Nanobody design against a winged helix-turn-helix domain from Dokdonella

The target was a winged helix-turn-helix domain-containing protein from Dokdonella, and the sequence used may represent just one of its domains.

Target sequence: MRSPITYLFDDFRLDRSARELRRDGVPVTVPTRVFDCLLYLIENRERAVGRDELVAALWGRVDVSDAQLGQIVLRARRAIGDDGNDQRYIRTMPKFGYRWLA

The site lay mainly on two target helices, one bearing Asp36, Leu39, Tyr40, Glu43 and Asn44, and the other Asp52, Glu53, Ala56 and Ala57. Beside them were Arg19 in a strand and Arg16, Gly60 and Val62 in loops. The binder was a nanobody of 116 residues, numbered sequentially rather than by an antibody scheme.

Starting nanobody: QVQLQESGGGLVQAGGSLRLSCVASGRTSDTNISVWFRQAPGKERKFVAAIKDGRGTYAESVKGRFTISRDNAKNTVHLQMNSLKPEDTAVYYCHSFDFLEGRSYWGKGTQVTVSS

Computed backbone of the complex, before any changes:
Amino acid sequence: MRSPITYLFDDFRLDRSARELRRDGVPVTVPTRVFDCLLYLIENRERAVGRDELVAALWGRVDVSDAQLGQIVLRARRAIGDDGNDQRYIRTMPKFGYRWLA
Amino acid sequence: QVQLQESGGGLVQAGGSLRLSCVASGRTSDTNISVWFRQAPGKERKFVAAIKDGRGTYAESVKGRFTISRDNAKNTVHLQMNSLKPEDTAVYYCHSFDFLEGRSYWGKGTQVTVSS
Repeated sequence: MRSPITYLFDDFRLDRSARELRRDGVPVTVPTRVFDCLLYLIENRERAVGRDELVAALWGRVDVSDAQLGQIVLRARRAIGDDGNDQRYIRTMPKFGYRWLA
Repeated sequence: QVQLQESGGGLVQAGGSLRLSCVASGRTSDTNISVWFRQAPGKERKFVAAIKDGRGTYAESVKGRFTISRDNAKNTVHLQMNSLKPEDTAVYYCHSFDFLEGRSYWGKGTQVTVSS
């Protein structure tokens, strides 16, 4: 089975076609780039996604600082109740990038 | 459904050039990202170049030598590879991600071999 229409984790529901994130049925408002970050990492969850690839996917350019990428990932973590210490869903792969943990 | 087919690989001497093509069959979107990856024997698949919104992004090891471009009329992404080195030897894979559908697509790969 390829990608499901909806991803369920904890009390969250990410709907690919509607491009919506919900927690306990309540919409969680996130900027487009934060949603795309979640979507890209989830859809490529079988592998770690490198920094250059993720930057290209989210911005379409190379002039994005480590701080800019870090802010998007931080906001993505916060949107789903994750954080940089526990990394329950978005794991930092040191010197490489990020990976979604199911 | 989208299918991706790579072509243009082959054997070339160091310093030579090759042009890879990735043709998408089926519906595509202007918001997609297209990515070239490569995988040398016994190694992990590595990012080479990406194109989104008409802008190319490159791995450091290929900057200045490789150019990615897109022909939307033909649903084709190209990778122009110049000044090829033996370390560029790998299977090159085309990948596309559609942000509207949230779907990944992969080609089967094309072999590039660069001899000394």

Each reported effect rests on a computer's assessment of a predicted interface, so neither structures nor outcomes were measured. Every candidate was made from, and compared with, the best design up to that point, called the parent.

1. F99M, in CDR3, was expected to reduce affinity sharply. The binder's Phe99 had rested against target Asp36, Tyr40 and Ala57 while its backbone hydrogen-bonded to Arg19. With methionine, the model could not place the nanobody reliably. A flexible chain may have been a poor substitute for a flat, rigid ring.

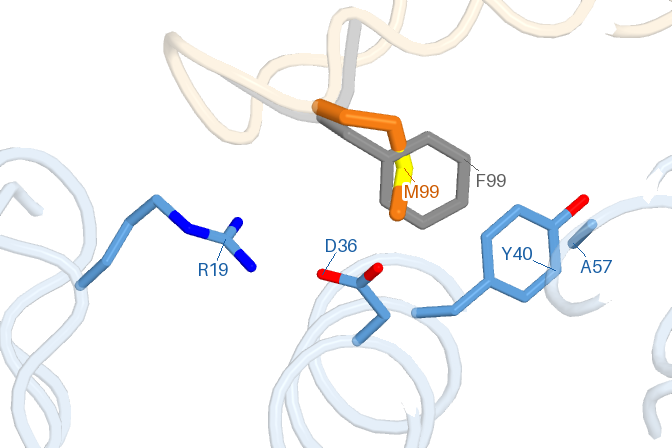
F99M near target Arg19, Asp36, Tyr40 and Ala57, with the old side chain gray, the new one orange and target residues blue. Each close-up shows one of several predicted models, with close polar atoms joined by dashes; the text follows the consensus of the predictions, so the two can differ.

2. F99W came out far behind in the prediction. Tryptophan kept the phenylalanine's contacts with target Asp36, Tyr40 and Ala57 and also reached Leu39, but the backbone hydrogen bond to Arg19 disappeared. The larger ring may have fitted only by shifting the loop, so aromatic character alone seemed insufficient.

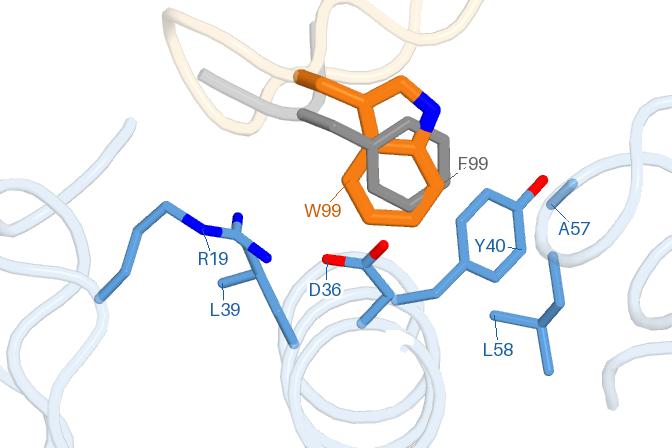
F99W beside target Arg19, Asp36, Leu39, Tyr40 and Ala57.

3. Y58D, in CDR2, left predicted affinity essentially unchanged. The binder's Tyr58 had only grazed target Asp52 and Val62, and aspartate made no lasting contact. Neighboring Thr57 also lost touch with target Ala56. These contacts apparently mattered little, and the parent was kept.

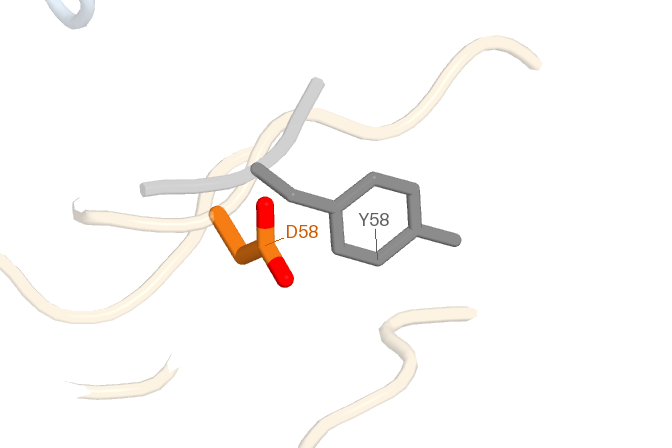
Y58D, with no target residue near enough to be shown.

4. G102F, in CDR3, had a strongly negative predicted effect. The backbone of the binder's Gly102 had hydrogen-bonded to target Arg16, whereas the phenylalanine variant gave no dependable model of the complex. Glycine needs little room and allows unusual backbone angles, and the loop may have relied on either property.

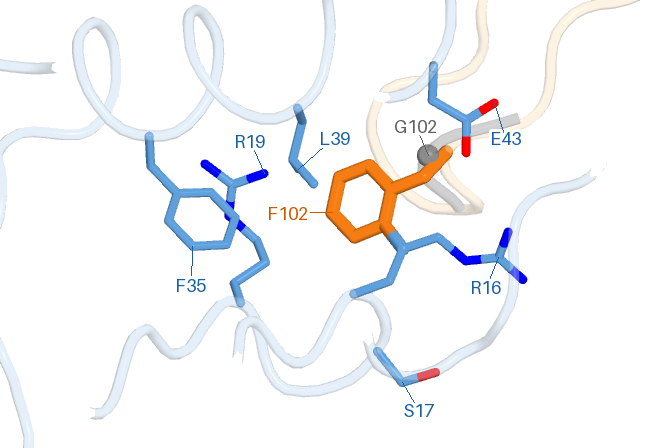
G102F with target Arg16, Ser17, Arg19, Phe35, Leu39 and Glu43.

5. S104A, in CDR3, came out level with the parent in the prediction and was not adopted. Serine and alanine alike made only glancing contact with target Glu43 and Asn44. In this parent, the serine hydroxyl seemed to contribute little.

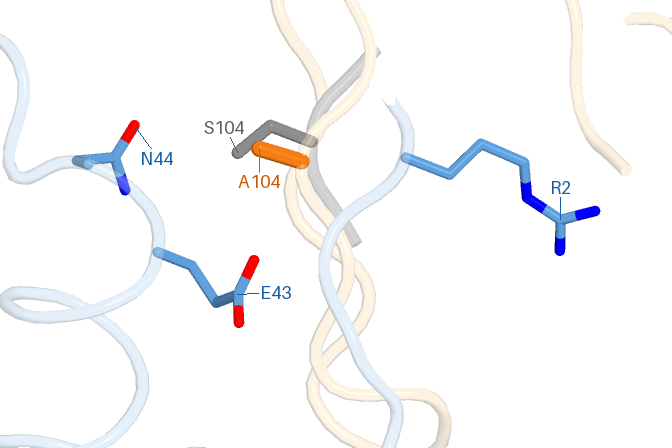
S104A near target Arg2, Glu43 and Asn44.

6. L100G, in CDR3, was expected to enhance affinity, and this candidate became the parent. The binder's Leu100 had just brushed target Arg16, and glycine lay in similarly light contact with Arg16 and Ser17. The contacts did not explain the gain. Possibly it helped to remove a hydrophobic side chain with no good partner, or to free the backbone next to Phe99.

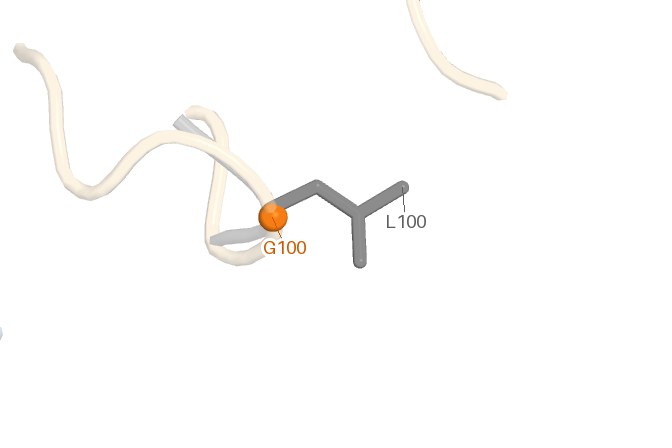
L100G, with no target residue within drawing range.

7. I33F, in CDR1, made the modelled interaction stronger and was carried forward alongside L100G. Isoleucine had covered target Ala56 and Ala57, and phenylalanine kept both while extending to Tyr40. Alanines leave a shallow nonpolar surface on a helix, well suited to a flat ring. Bridging from there to the tyrosine on the other helix probably accounted for the gain.

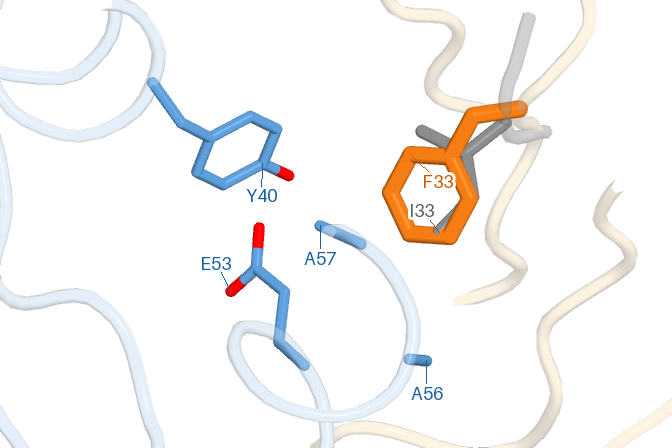
I33F facing target Tyr40, Glu53, Ala56 and Ala57.

8. T28I, in CDR1, had a neutral predicted effect and was set aside. Neither threonine nor isoleucine engaged the target consistently, so the added hydrophobic surface presumably had nothing to bury itself against.

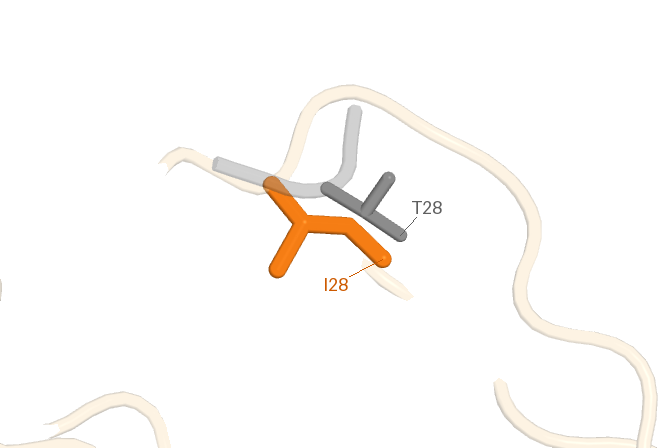
T28I, with no target residue close enough to appear.

9. S104Y was predicted to impair binding severely. In the current parent, the binder's Ser104 hydrogen-bonded to target Asn44 and, through its backbone, to Glu43. Tyrosine leaned against Glu43 but made neither bond, and a new contact between binder Lys52 and target Ala57 did not compensate. Since alanine had been tolerated in an earlier parent, the ring's bulk was a likelier cause than the loss of the serine hydroxyl alone.

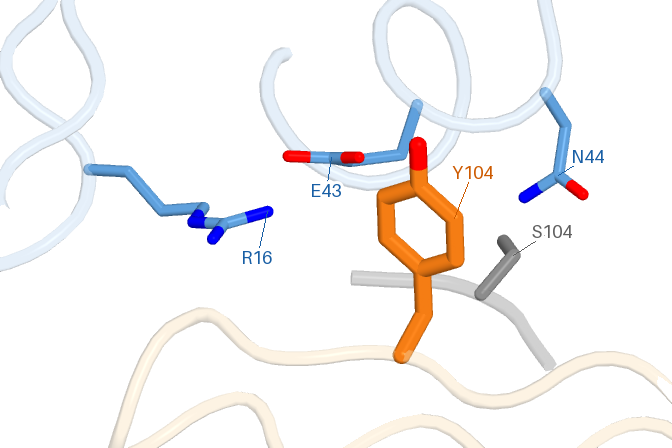
S104Y beside target Arg16, Glu43 and Asn44.

10. With F33G, the modelled interaction became much weaker. The binder's Phe33 had spanned target Tyr40, Ala56 and Ala57, and without it the prediction found no trustworthy arrangement of the two proteins. Glycine presumably left that nonpolar patch uncovered and may also have loosened CDR1.

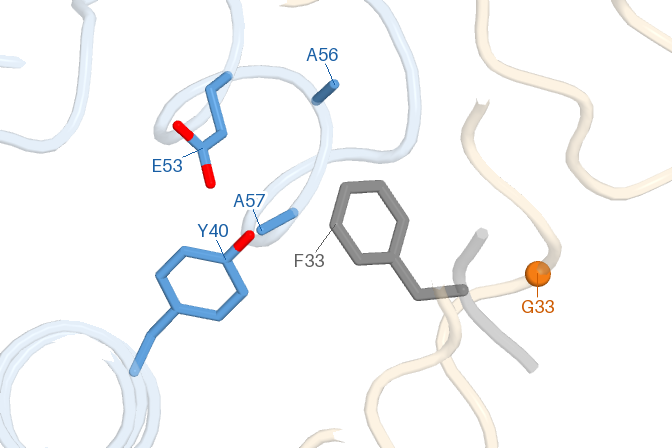
F33G opposite target Tyr40, Glu53, Ala56 and Ala57.

11. F99R fell far behind the parent in the prediction. Arginine formed a salt bridge with target Asp36, and binder Glu101 gained a backbone hydrogen bond to Arg16. However, the phenylalanine's contacts with Tyr40 and Ala57 were lost, along with its backbone bond to Arg19. Pairing opposite charges apparently could not replace a well-fitted ring.

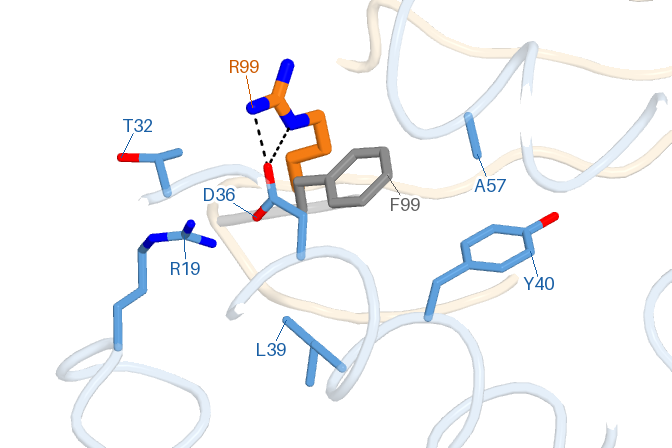
F99R among target Arg19, Asp36, Leu39, Tyr40 and Ala57.

12. F99L was expected to reduce affinity greatly. Leucine preserved the backbone hydrogen bond to target Arg19 but lost the close fit against Asp36, Tyr40 and Ala57. Tryptophan had shown the reverse pattern, which suggested that the position needed both the packing and the bond. Of the residues tried, only phenylalanine supplied them together.

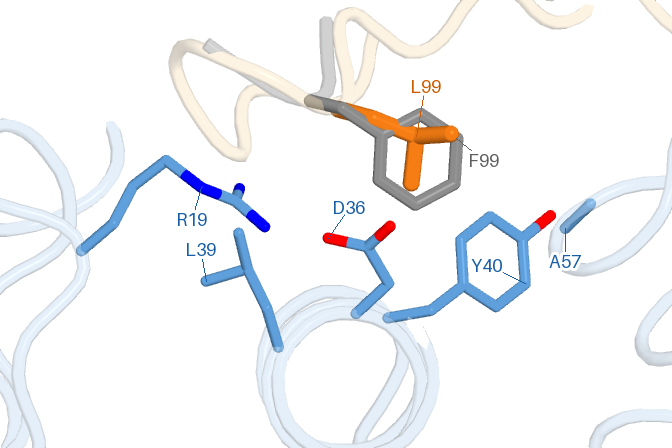
F99L with target Arg19, Asp36, Leu39, Tyr40 and Ala57.

13. For R103H, in CDR3, the prediction showed no appreciable difference, and the parent stayed. The binder's Arg103 had hydrogen-bonded to the backbone of target Ser3, whereas histidine lay against Arg16 and hydrogen-bonded to it. One polar interaction seemed to have been traded for another of similar worth.

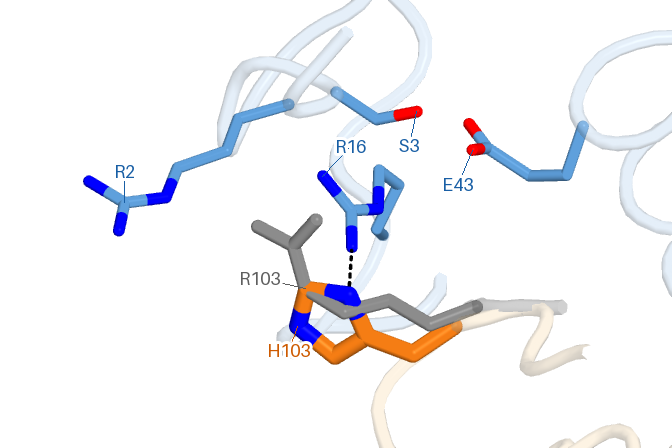
R103H near target Arg2, Ser3, Arg16 and Glu43.

14. The predicted effect of F97W, in CDR3, was strongly negative. Tryptophan met target Leu39, Tyr40 and Glu43 just as phenylalanine had, and binder Glu101 gained a backbone hydrogen bond to Arg16. However, binder Phe99 lost its contact with Tyr40. The larger ring may have disturbed its neighbor, a reminder that a change can keep its own contacts while costing others.

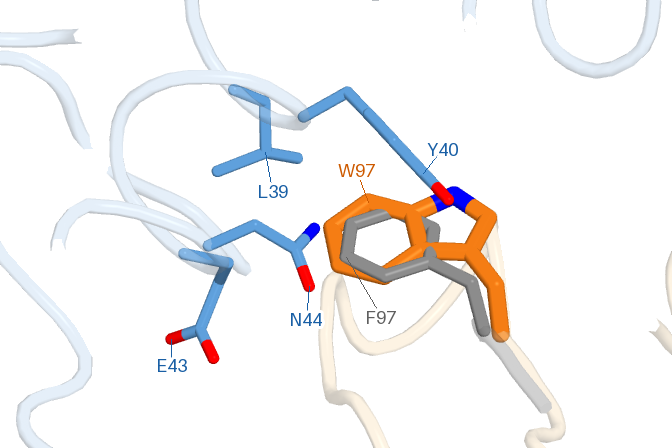
F97W against target Leu39, Tyr40, Glu43 and Asn44.

15. T57G, in CDR2, was predicted to improve binding and joined L100G and I33F in the new parent. The binder's Thr57 had been sitting against target Arg61 and Val62, while glycine only skimmed Val62. The reduced contact did not itself explain the gain. Removing a branched side chain may have eased crowding against this target loop or let CDR2 adopt a better shape.

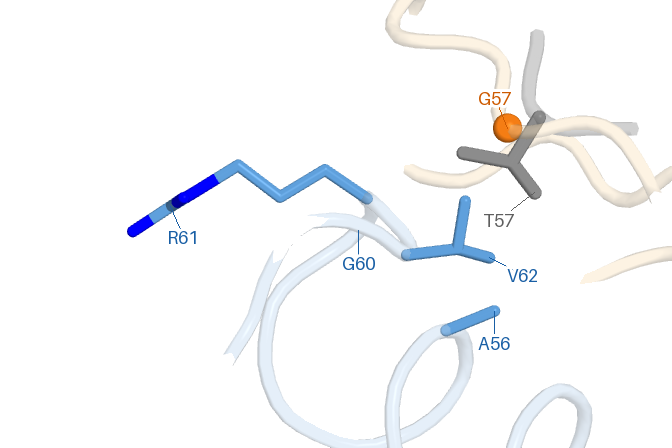
T57G beside target Ala56, Gly60, Arg61 and Val62.

16. T31L, in CDR1, neither strengthened nor weakened the modelled interaction appreciably, and it was not kept. Threonine and leucine both lacked a persistent partner on the target. As at binder position 28, extra hydrophobicity seemed to offer nothing away from the interface.

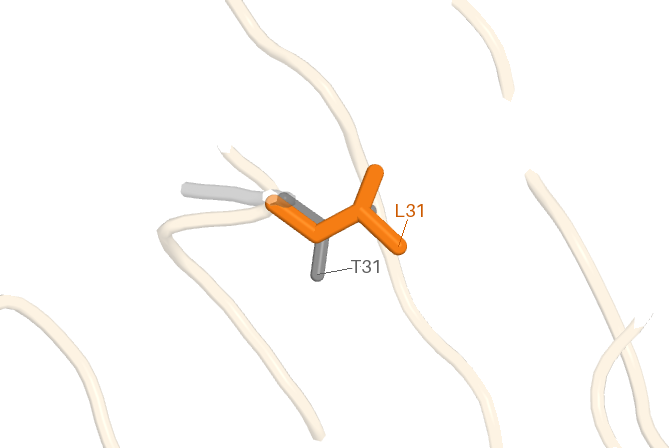
T31L, with no target residue near enough to be drawn.

17. F33R was predicted to impair binding heavily. Phenylalanine had covered target Tyr40, Ala56 and Ala57, but with arginine the binding orientation became uncertain. Although acidic Glu53 lay nearby, the patch itself was largely nonpolar and probably a costly place to bury a charge. Together with the glycine result, this suggested a need for hydrophobic bulk.

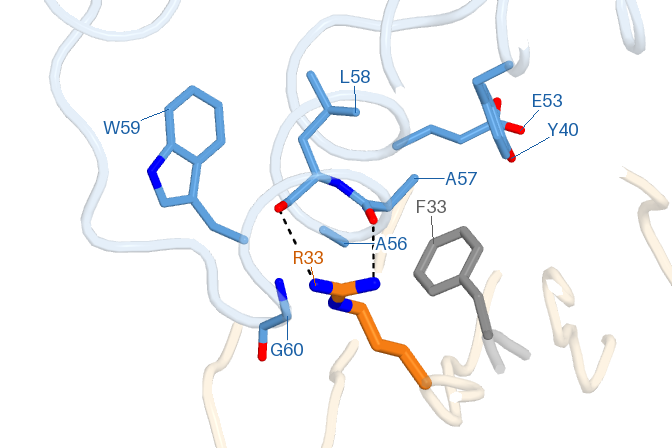
F33R with target Tyr40, Glu53, Ala56 and Ala57.

18. F97T made the modelled interaction much weaker. Threonine still touched target Tyr40 but no longer reached Leu39 or Glu43. Binder His95 lost its hydrogen bond to Tyr40, and Phe99 lost both its contact with Asp36 and its backbone bond to Arg19. New interactions, from the Phe99 backbone to target Arg16 and from binder Lys52 to target Ala57, did not make up for this. Because larger and smaller residues had both unsettled Phe99, the ring of Phe97 probably helped to position CDR3.

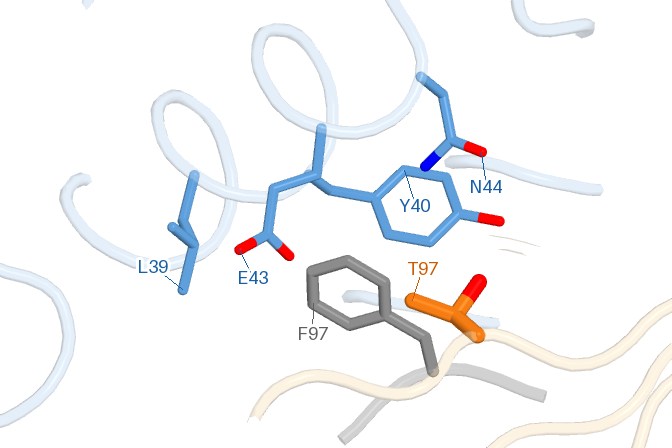
F97T near target Leu39, Tyr40, Glu43 and Asn44.

The best design overall was candidate 15, carrying I33F + T57G + L100G. It came out far ahead of the starting nanobody in the prediction, and its interface was modelled with confidence.

Final nanobody: QVQLQESGGGLVQAGGSLRLSCVASGRTSDTNFSVWFRQAPGKERKFVAAIKDGRGGYAESVKGRFTISRDNAKNTVHLQMNSLKPEDTAVYYCHSFDFGEGRSYWGKGTQVTVSS

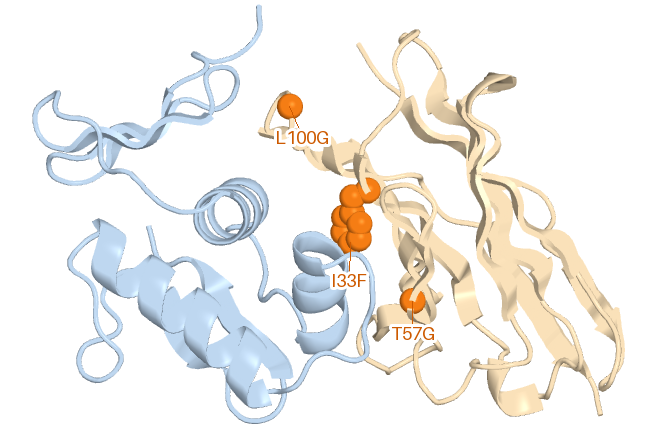
The final complex, with the target pale blue, the binder pale orange and the side chains that differ from the start shown as orange spheres.

For this target, the predictions favored a cluster of binder phenylalanines around target Tyr40. Phe33 also covered Ala56 and Ala57, Phe97 reached Leu39 and Glu43, and Phe99 lay against Asp36 and Ala57 while its backbone bonded to Arg19. Position 33 did best with a hydrophobic ring, and positions 97 and 99 accepted none of the alternatives tried.

Around this core, the predictions favored glycine at binder positions 57, 100 and 102 and a small residue at 104, where serine hydrogen-bonded to target Asn44. The substitutions at 28, 31, 58 and 103 made little difference. Further support in the final model came from binder His95 bonding to Tyr40, Lys52 bonding to the backbone of Ala57, and framework residues Phe37 and Phe47 against Glu53 and Trp106 against Arg47, although none of these positions was varied.

The changes to avoid, according to the predictions, were enlarging or shrinking the rings at 97 and 99, removing the side chain at 33, putting arginine at 33 or 99, and adding a bulky ring at 102 or 104. Despite the site's many acidic residues, the predictions favored a close nonpolar fit at its center over added positive charge.